The target is a cystatin-type domain of kininogen from Atlantic salmon (Salmo salar). The site lies along one of its beta strands and takes in neighboring parts of the sheet and both ends of the chain.

Target sequence: VESEDLKDPLTYSITRFNADSDSSHHFILNSVGFATRQVVAGFRYRLMFDMRKSNCSKADHKELNDECHPDPDVELAHCNSTVDVAPWRHETAEANVECAPGPLD

Starting minibinder, 71 residues: GPPDDPQEVYYNVIVIDKNGEKQSFMVWVPGEDLPNKDKEFFVTAKSGQTATVSLKEMMSKPFGRLTVTLQ

The two are predicted to dock like this:
């Protein structure tokens, strides 16, 4: 069962990580561990997931796309993020992302 | 402060079917179900087999990704 609810919060989190990262390459989602959602004035998502280095360098790719695949040089990061989404405001959601090296576990 | 807002939880469940094929499912648990640790959830693998998992089982994995192997 795929959850469409997590698509946007994950995208916002991954985008924020890649924007702030010193890595020469974009990272892509590896796996989701779990997530929570709270009803506030909108939704507050808390996500636990890991990412892996992709074969898309930031020099060649401004943004991630569907052609970015896992890099042969394996590098993982595990992350916690909080994303507040207010659909009726149509604003870019803010993601607060904290990551450390290594897989989720 | 005010009471905590209700939470909903999404658990990643990994199913390995009879053919050895692995699938990931995001299981959504609405807030009203959280007190009922014995509540069961169902996912269906490509083989047609159905995995049944309880909330208790999903919670037993602190980083998610409960793995269920079907025969």
């Amino acid at each position: 069962v795929e959850s469409e609810d997590l698509k946007d919060p994950l995208t916002y989190s991954i985008t924020r990580f890649n924007a702030d990262s010193d890595s020469s390459h974009h990272f892509i989602l590896n796996s989701v561990g779990f997530a929570t959602r709270q009803v506030v004035a909108g939704f507050r998502y808390r996500l636990m997931f890991d990412m892996r280095k992709s074969n898309c360098s930031k020099a060649d790719h401004k943004e991630l796309n569907d052609e970015c695949h896992p890099d042969p040089d394996v590098e993982l990061a595990h992350c916690n993020s909080t994303v507040d989404v207010a659909p009726w405001r149509h604003e870019t959601a803010e993601a607060n992302v904290e990551c450390a090296p290594g897989p989720l576990d | 402060g005010p009471p905590d807002d209700p939470q909903e939880v999404y658990y990643n469940v990994i199913v390995i079917d009879k053919n050895g094929e692995k699938q990931s499912f995001m299981v959504w648990v609405p807030g009203e179900d959280l007190p009922n640790k014995d509540k069961e959830f169902f996912v269906t693998a490509k083989s047609g087999q159905t995995a049944t998992v309880s909330l208790k089982e999903m919670m037993s994995k602190p980083f998610g990704r409960l793995t269920v192997t079907l025969q």

All structures here are computer models, and all binding effects are predicted from them rather than measured. Swaps are always in the binder, and each variant is built on and compared with the best design so far.

Q: Binder loop residue F63 rests against the target's L104 and D105. Does the F63→N variant bind more tightly than the start?

A: No, it is predicted to bind about as tightly, so F63 stays. Asparagine touches target M48 and hydrogen-bonds to D105, perhaps offsetting the lost ring.

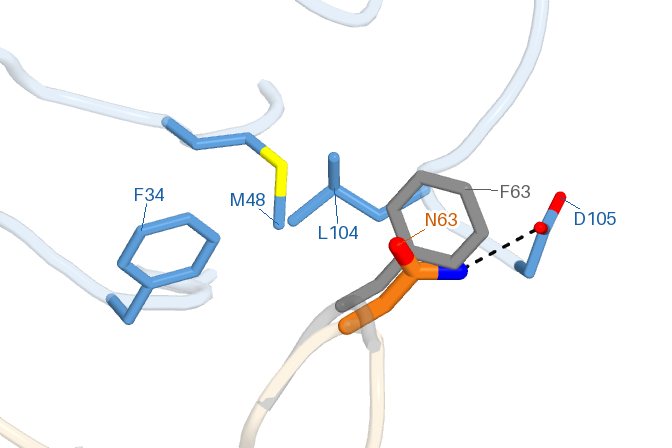
F63→N beside target M48, L104 and D105, with the old side chain gray, the new one orange and target residues blue. Dashes in these pictures mark polar contacts in a single prediction; the text counts only contacts that most of the models share.

Q: Q7, in the binder's first strand, leans on target Q38. After Q7→D, does the binder bind more or less avidly?

A: Apparently neither, as modelled binding looks unchanged. Aspartate adds hydrogen bonds to the backbone of target R37 and V39, but they bring no clear benefit and the swap is set aside.

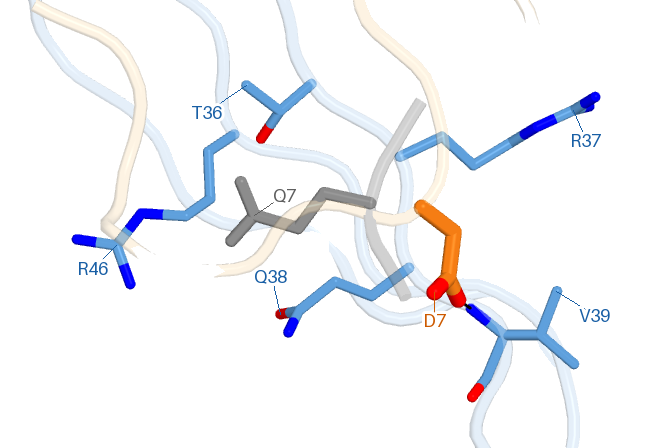
Q7→D with target R37, Q38 and V39.

Q: If we make F63→S, removing the ring that meets target L104 and D105, do we lose affinity?

A: No, predicted affinity holds about level. Serine trades that packing for a backbone hydrogen bond with target F34, possibly an even exchange. The start remains the best design so far.

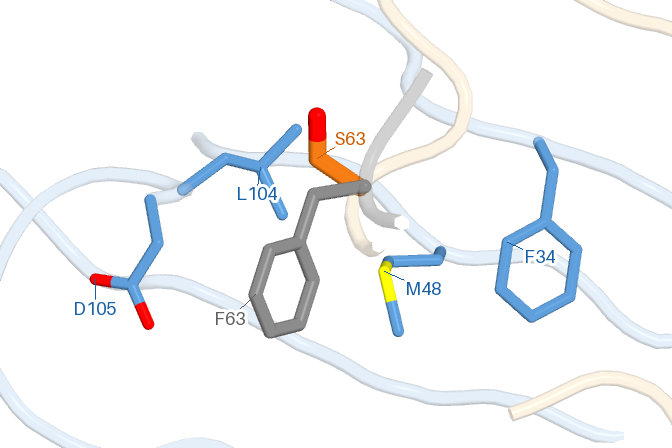
F63→S with target F34, L104 and D105.

Q: W28, in the binder's second strand, has no lasting contact with the target. Would you expect W28→P to help engagement?

A: Yes, the models suggest slight help, and P28 is carried forward. Proline finds no stable partner either, so the effect may be indirect: binder Q7 shifts from target Q38 to R37, and binder M26 reaches target L6.

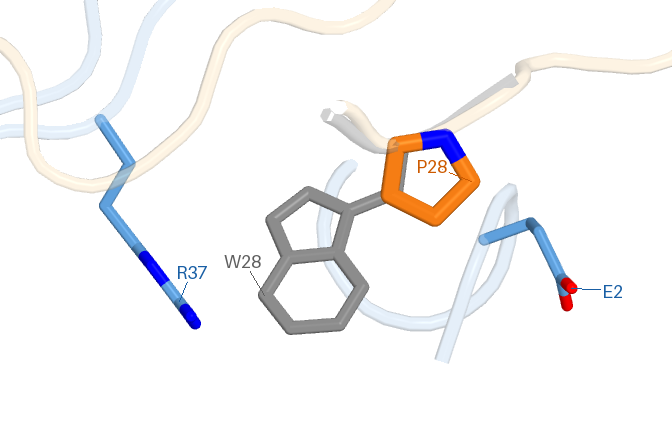
W28→P with target E2 and R37.

Q: The binder's loop residue D5 grazes target Q38, while its Q7 now hydrogen-bonds to target R37 and lies against R37 and V39. Do D5→L and Q7→D together bring about stronger binding?

A: Yes, stronger binding is predicted, and both are kept. D7 retains the backbone pairing with target R37, touches Q38 and hydrogen-bonds to the V39 backbone, while binder L5 has no persistent contact. Q7→D alone is neutral in the starting design, so neither swap can claim the credit.

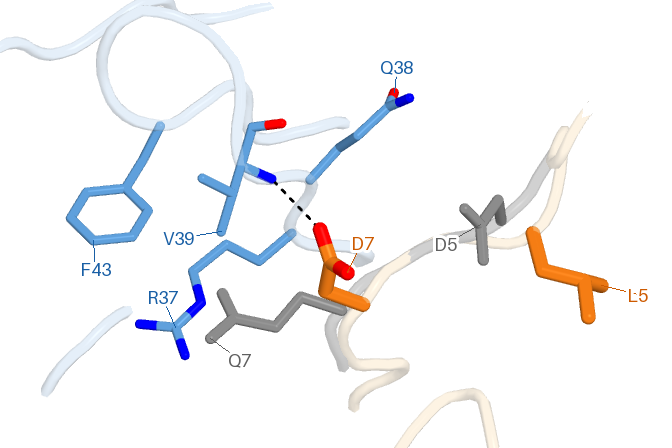
D5→L and Q7→D with target R37, Q38 and V39.

Q: Binder D7 contacts target R37 through V39, and binder F63 covers target L104 and D105. Does the variant with D7→I and F63→N bind more tightly than the best design so far?

A: No, less tightly by prediction, and both are dropped. I7 touches target T36 and Q38 but loses aspartate's hydrogen bonds. N63 pairs with the backbone of target F34, while binder R65 loses its salt bridge to target D50. Either loss could matter.

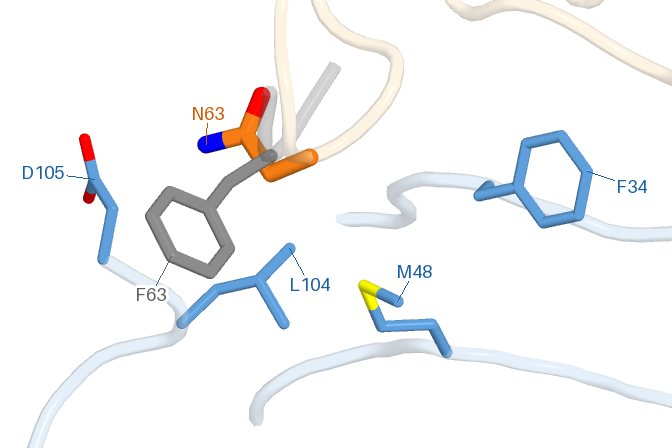
F63→N with target F34, L104 and D105.

Q: In the binder's first strand, E8 pairs with target R37. Y10 pairs with target A35, hydrogen-bonds to target D5 and contacts L6 and T36. After E8→F and Y10→L, is binding more or less avid?

A: Less avid, the models suggest, so neither is kept. Both backbone pairings survive, and L10 touches target S3 and L6, but it has no hydroxyl to offer target D5. That is a plausible cost, though E8→F may contribute.

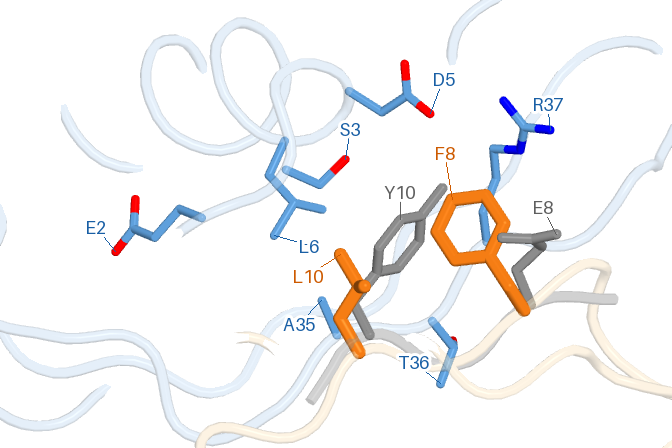
E8→F and Y10→L with target D5, L6, A35 and R37.

Q: Binder F63 still sits on target L104 and D105. If we make F63→S in the present design, do we lose affinity?

A: Yes, predicted affinity falls, and F63 stays. Serine hydrogen-bonds to target D105 and the F34 backbone, but binder R65 lets go of target D50 and no longer lies against L104. That salt bridge survives the same swap in the starting design, which may explain the difference.

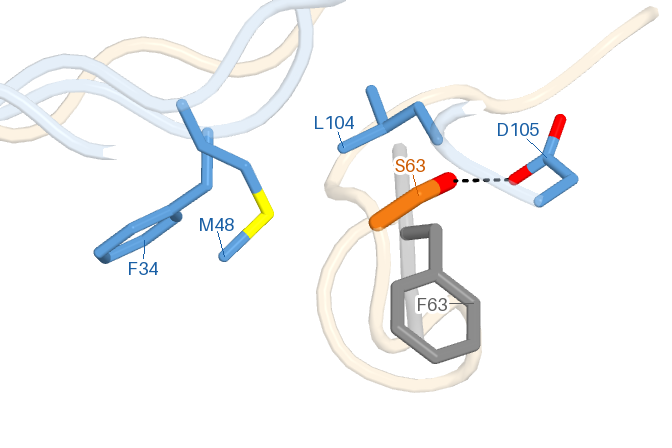
F63→S with target F34, M48, L104 and D105.

Q: Binder D7 bonds to the backbone of target R37 and V39. R65, in the binder's fifth strand, bridges to target D50, hydrogen-bonds to S31 and touches V32 and L104. Would you expect D7→Y with R65→Y to help engagement?

A: No, the pair is expected to hinder it severely and is discarded. Y7 keeps only target Q38, and Y65 only target S31. Neutral tyrosine cannot replace a salt bridge, though the bonds lost at position 7 may matter too.

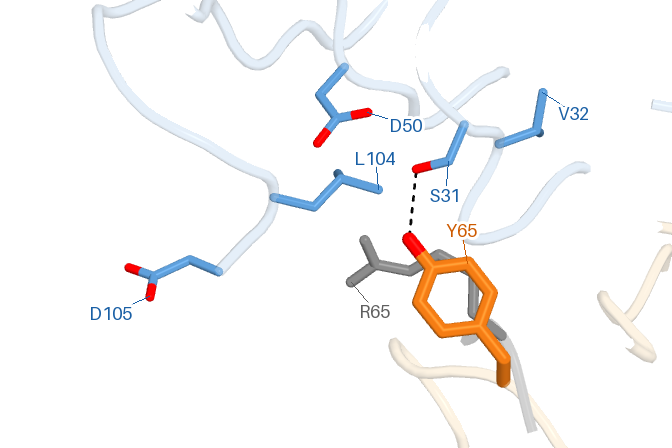
R65→Y with target S31, V32, D50 and L104.

Q: M26, in the binder's second strand, nestles against target L6 and V32. Does M26→I bring about stronger binding?

A: Yes, computed binding strengthens, and I26 is kept. It holds both hydrophobic contacts and adds a backbone hydrogen bond with target S3, while binder F25 reaches target E2. Beta-branched isoleucine favors strands, so it may steady this segment beside the target's N-terminus.

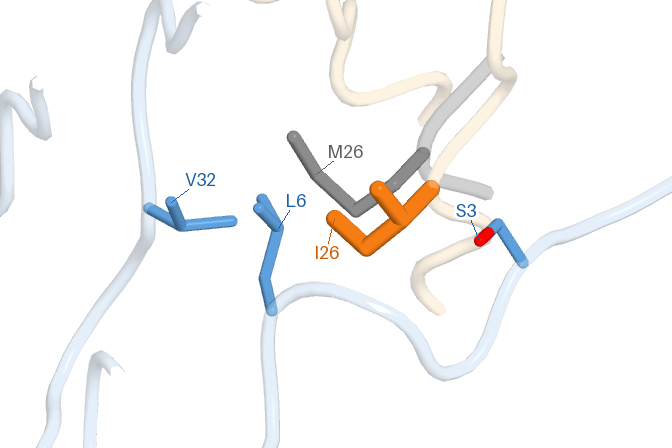
M26→I with target S3, L6 and V32.

Q: N12, in the binder's first strand, touches target V32 and hydrogen-bonds to its backbone. Does the N12→V variant bind more tightly?

A: No, it is predicted to bind less tightly, so N12 stays. Valine contacts target V32 and G33, but its side chain cannot hydrogen-bond. Binder I26 also loses its bond to target S3. This spot probably needs a polar partner for the target's backbone.

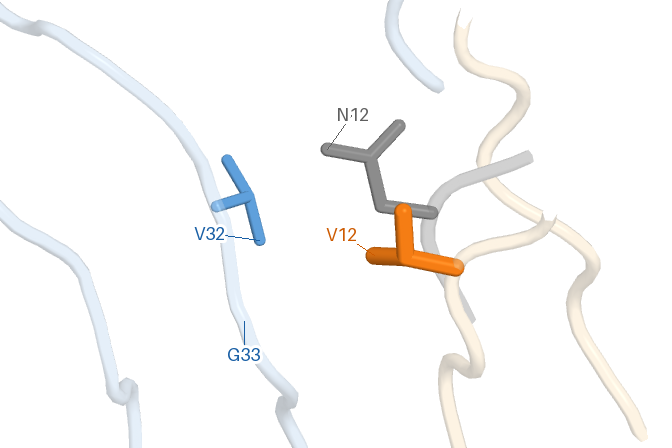
N12→V with target V32 and G33.

Q: Binder loop residue P3 hydrogen-bonds through its backbone to target Q38. After P3→T, does the binder bind more or less avidly?

A: Slightly more avidly, the models suggest, and T3 is carried forward. Its contact is unchanged, but binder D7 exchanges its hydrogen bond to target V39 for a salt bridge with R37. A more flexible loop may permit that adjustment.

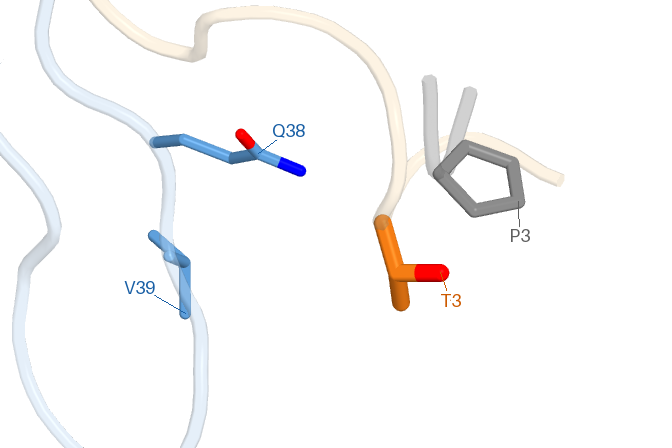
P3→T with target Q38 and V39.

Q: Binder F63 now pairs with the backbone of target F34 and lies against M48, L104 and D105. If we make F63→W, do we lose affinity?

A: Yes, predicted affinity slips a little, and F63 stays. Tryptophan keeps those contacts and adds a hydrogen bond to the backbone of target D105, yet binder R65 loses its bridge to target D50. The larger ring may crowd the arginine.

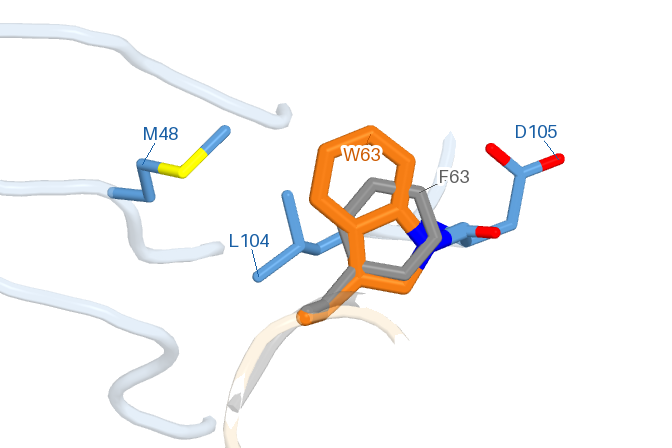
F63→W with target M48, L104 and D105.

Q: Binder loop residue D4 only brushes target Q38. Would you expect D4→L to help engagement?

A: No, modelled engagement seems unaffected, and D4 remains. Leucine settles against target Q38 and bonds to it through the backbone, but a greasy contact with a polar side chain may be worth little.

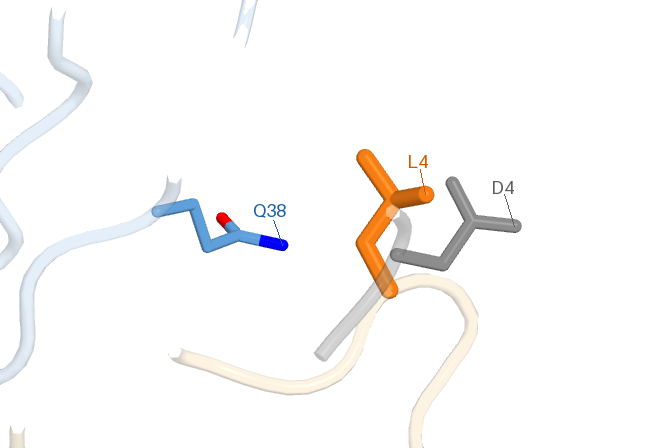
D4→L with target Q38.

Q: F41, in the binder's third strand, rests on target V1. Does F41→I bring about stronger binding?

A: No, predicted binding roughly matches the best design so far, which keeps F41. Isoleucine scarcely reaches target V1, suggesting that this side-chain contact contributes little.

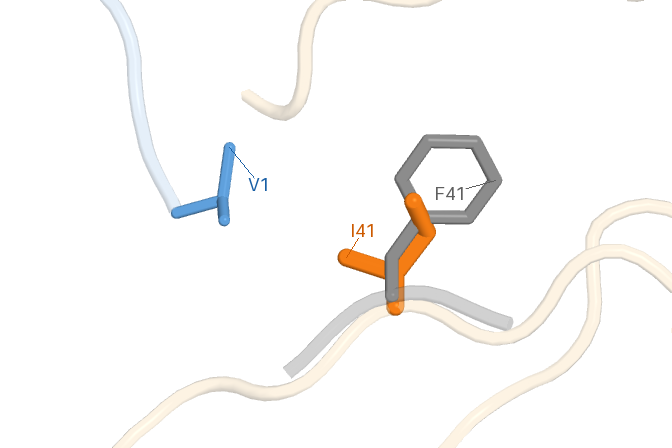
F41→I with target V1.

Q: S24, in the binder's second strand, skims target E2. Binder R65 bridges to target D50, hydrogen-bonds to S31 and L104, and touches V32 and G33. Does the variant with S24→R and R65→K bind more tightly?

A: No, far less tightly by prediction, and neither is kept. R24 hardly meets target S31, and K65 merely grazes target L104 and D105. Lysine keeps the charge but lacks arginine's broad hydrogen-bonding head, a likely cause, although S24→R cannot be ruled out.

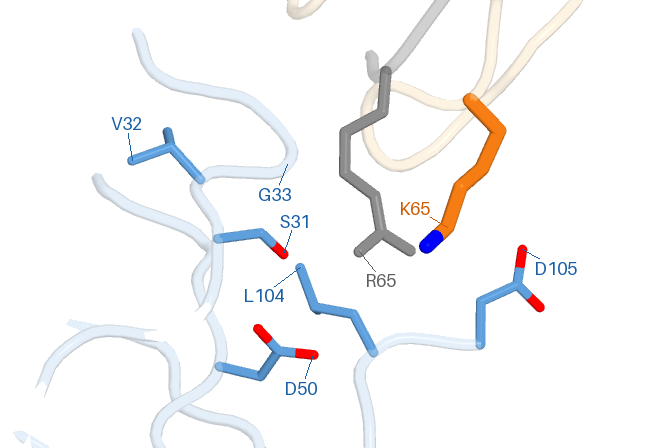
R65→K with target S31, D50, L104 and D105.

The best design overall carries P3→T, D5→L, Q7→D, M26→I and W28→P. It is predicted to bind far better than the start, and its interface is modelled with confidence.

Final sequence: GPTDLPDEVYYNVIVIDKNGEKQSFIVPVPGEDLPNKDKEFFVTAKSGQTATVSLKEMMSKPFGRLTVTLQ

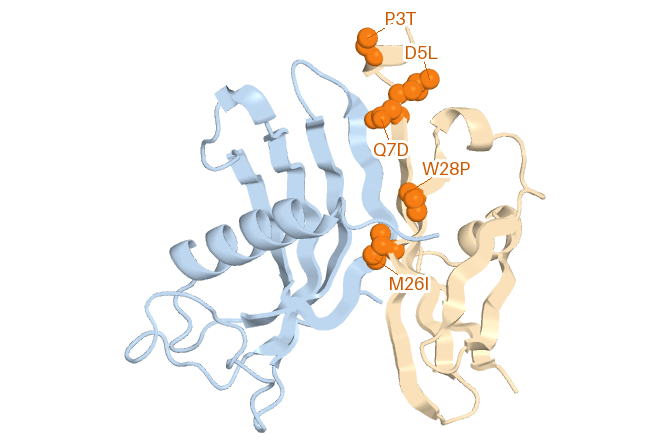
The final complex, with the target pale blue, the binder pale orange and side chains that differ from the start as orange spheres.

The predictions favor a binder whose first strand pairs with the target's backbone at A35 and R37. Along that binder strand, they prefer asparagine at 12 and, on evidence from paired swaps, aspartate at 7, glutamate at 8 and tyrosine at 10. Isoleucine at binder position 26 suits the hydrophobic patch of target L6 and V32, while threonine at 3 and proline at 28 offer smaller, possibly indirect gains.

They also favor arginine at binder position 65, reaching target D50, S31 and L104, with phenylalanine nearby at 63. Every variant that loses the salt bridge to D50 is predicted to bind worse. The changes to avoid are those that disturb this arginine or replace the first strand's hydrogen-bonding side chains with purely hydrophobic ones.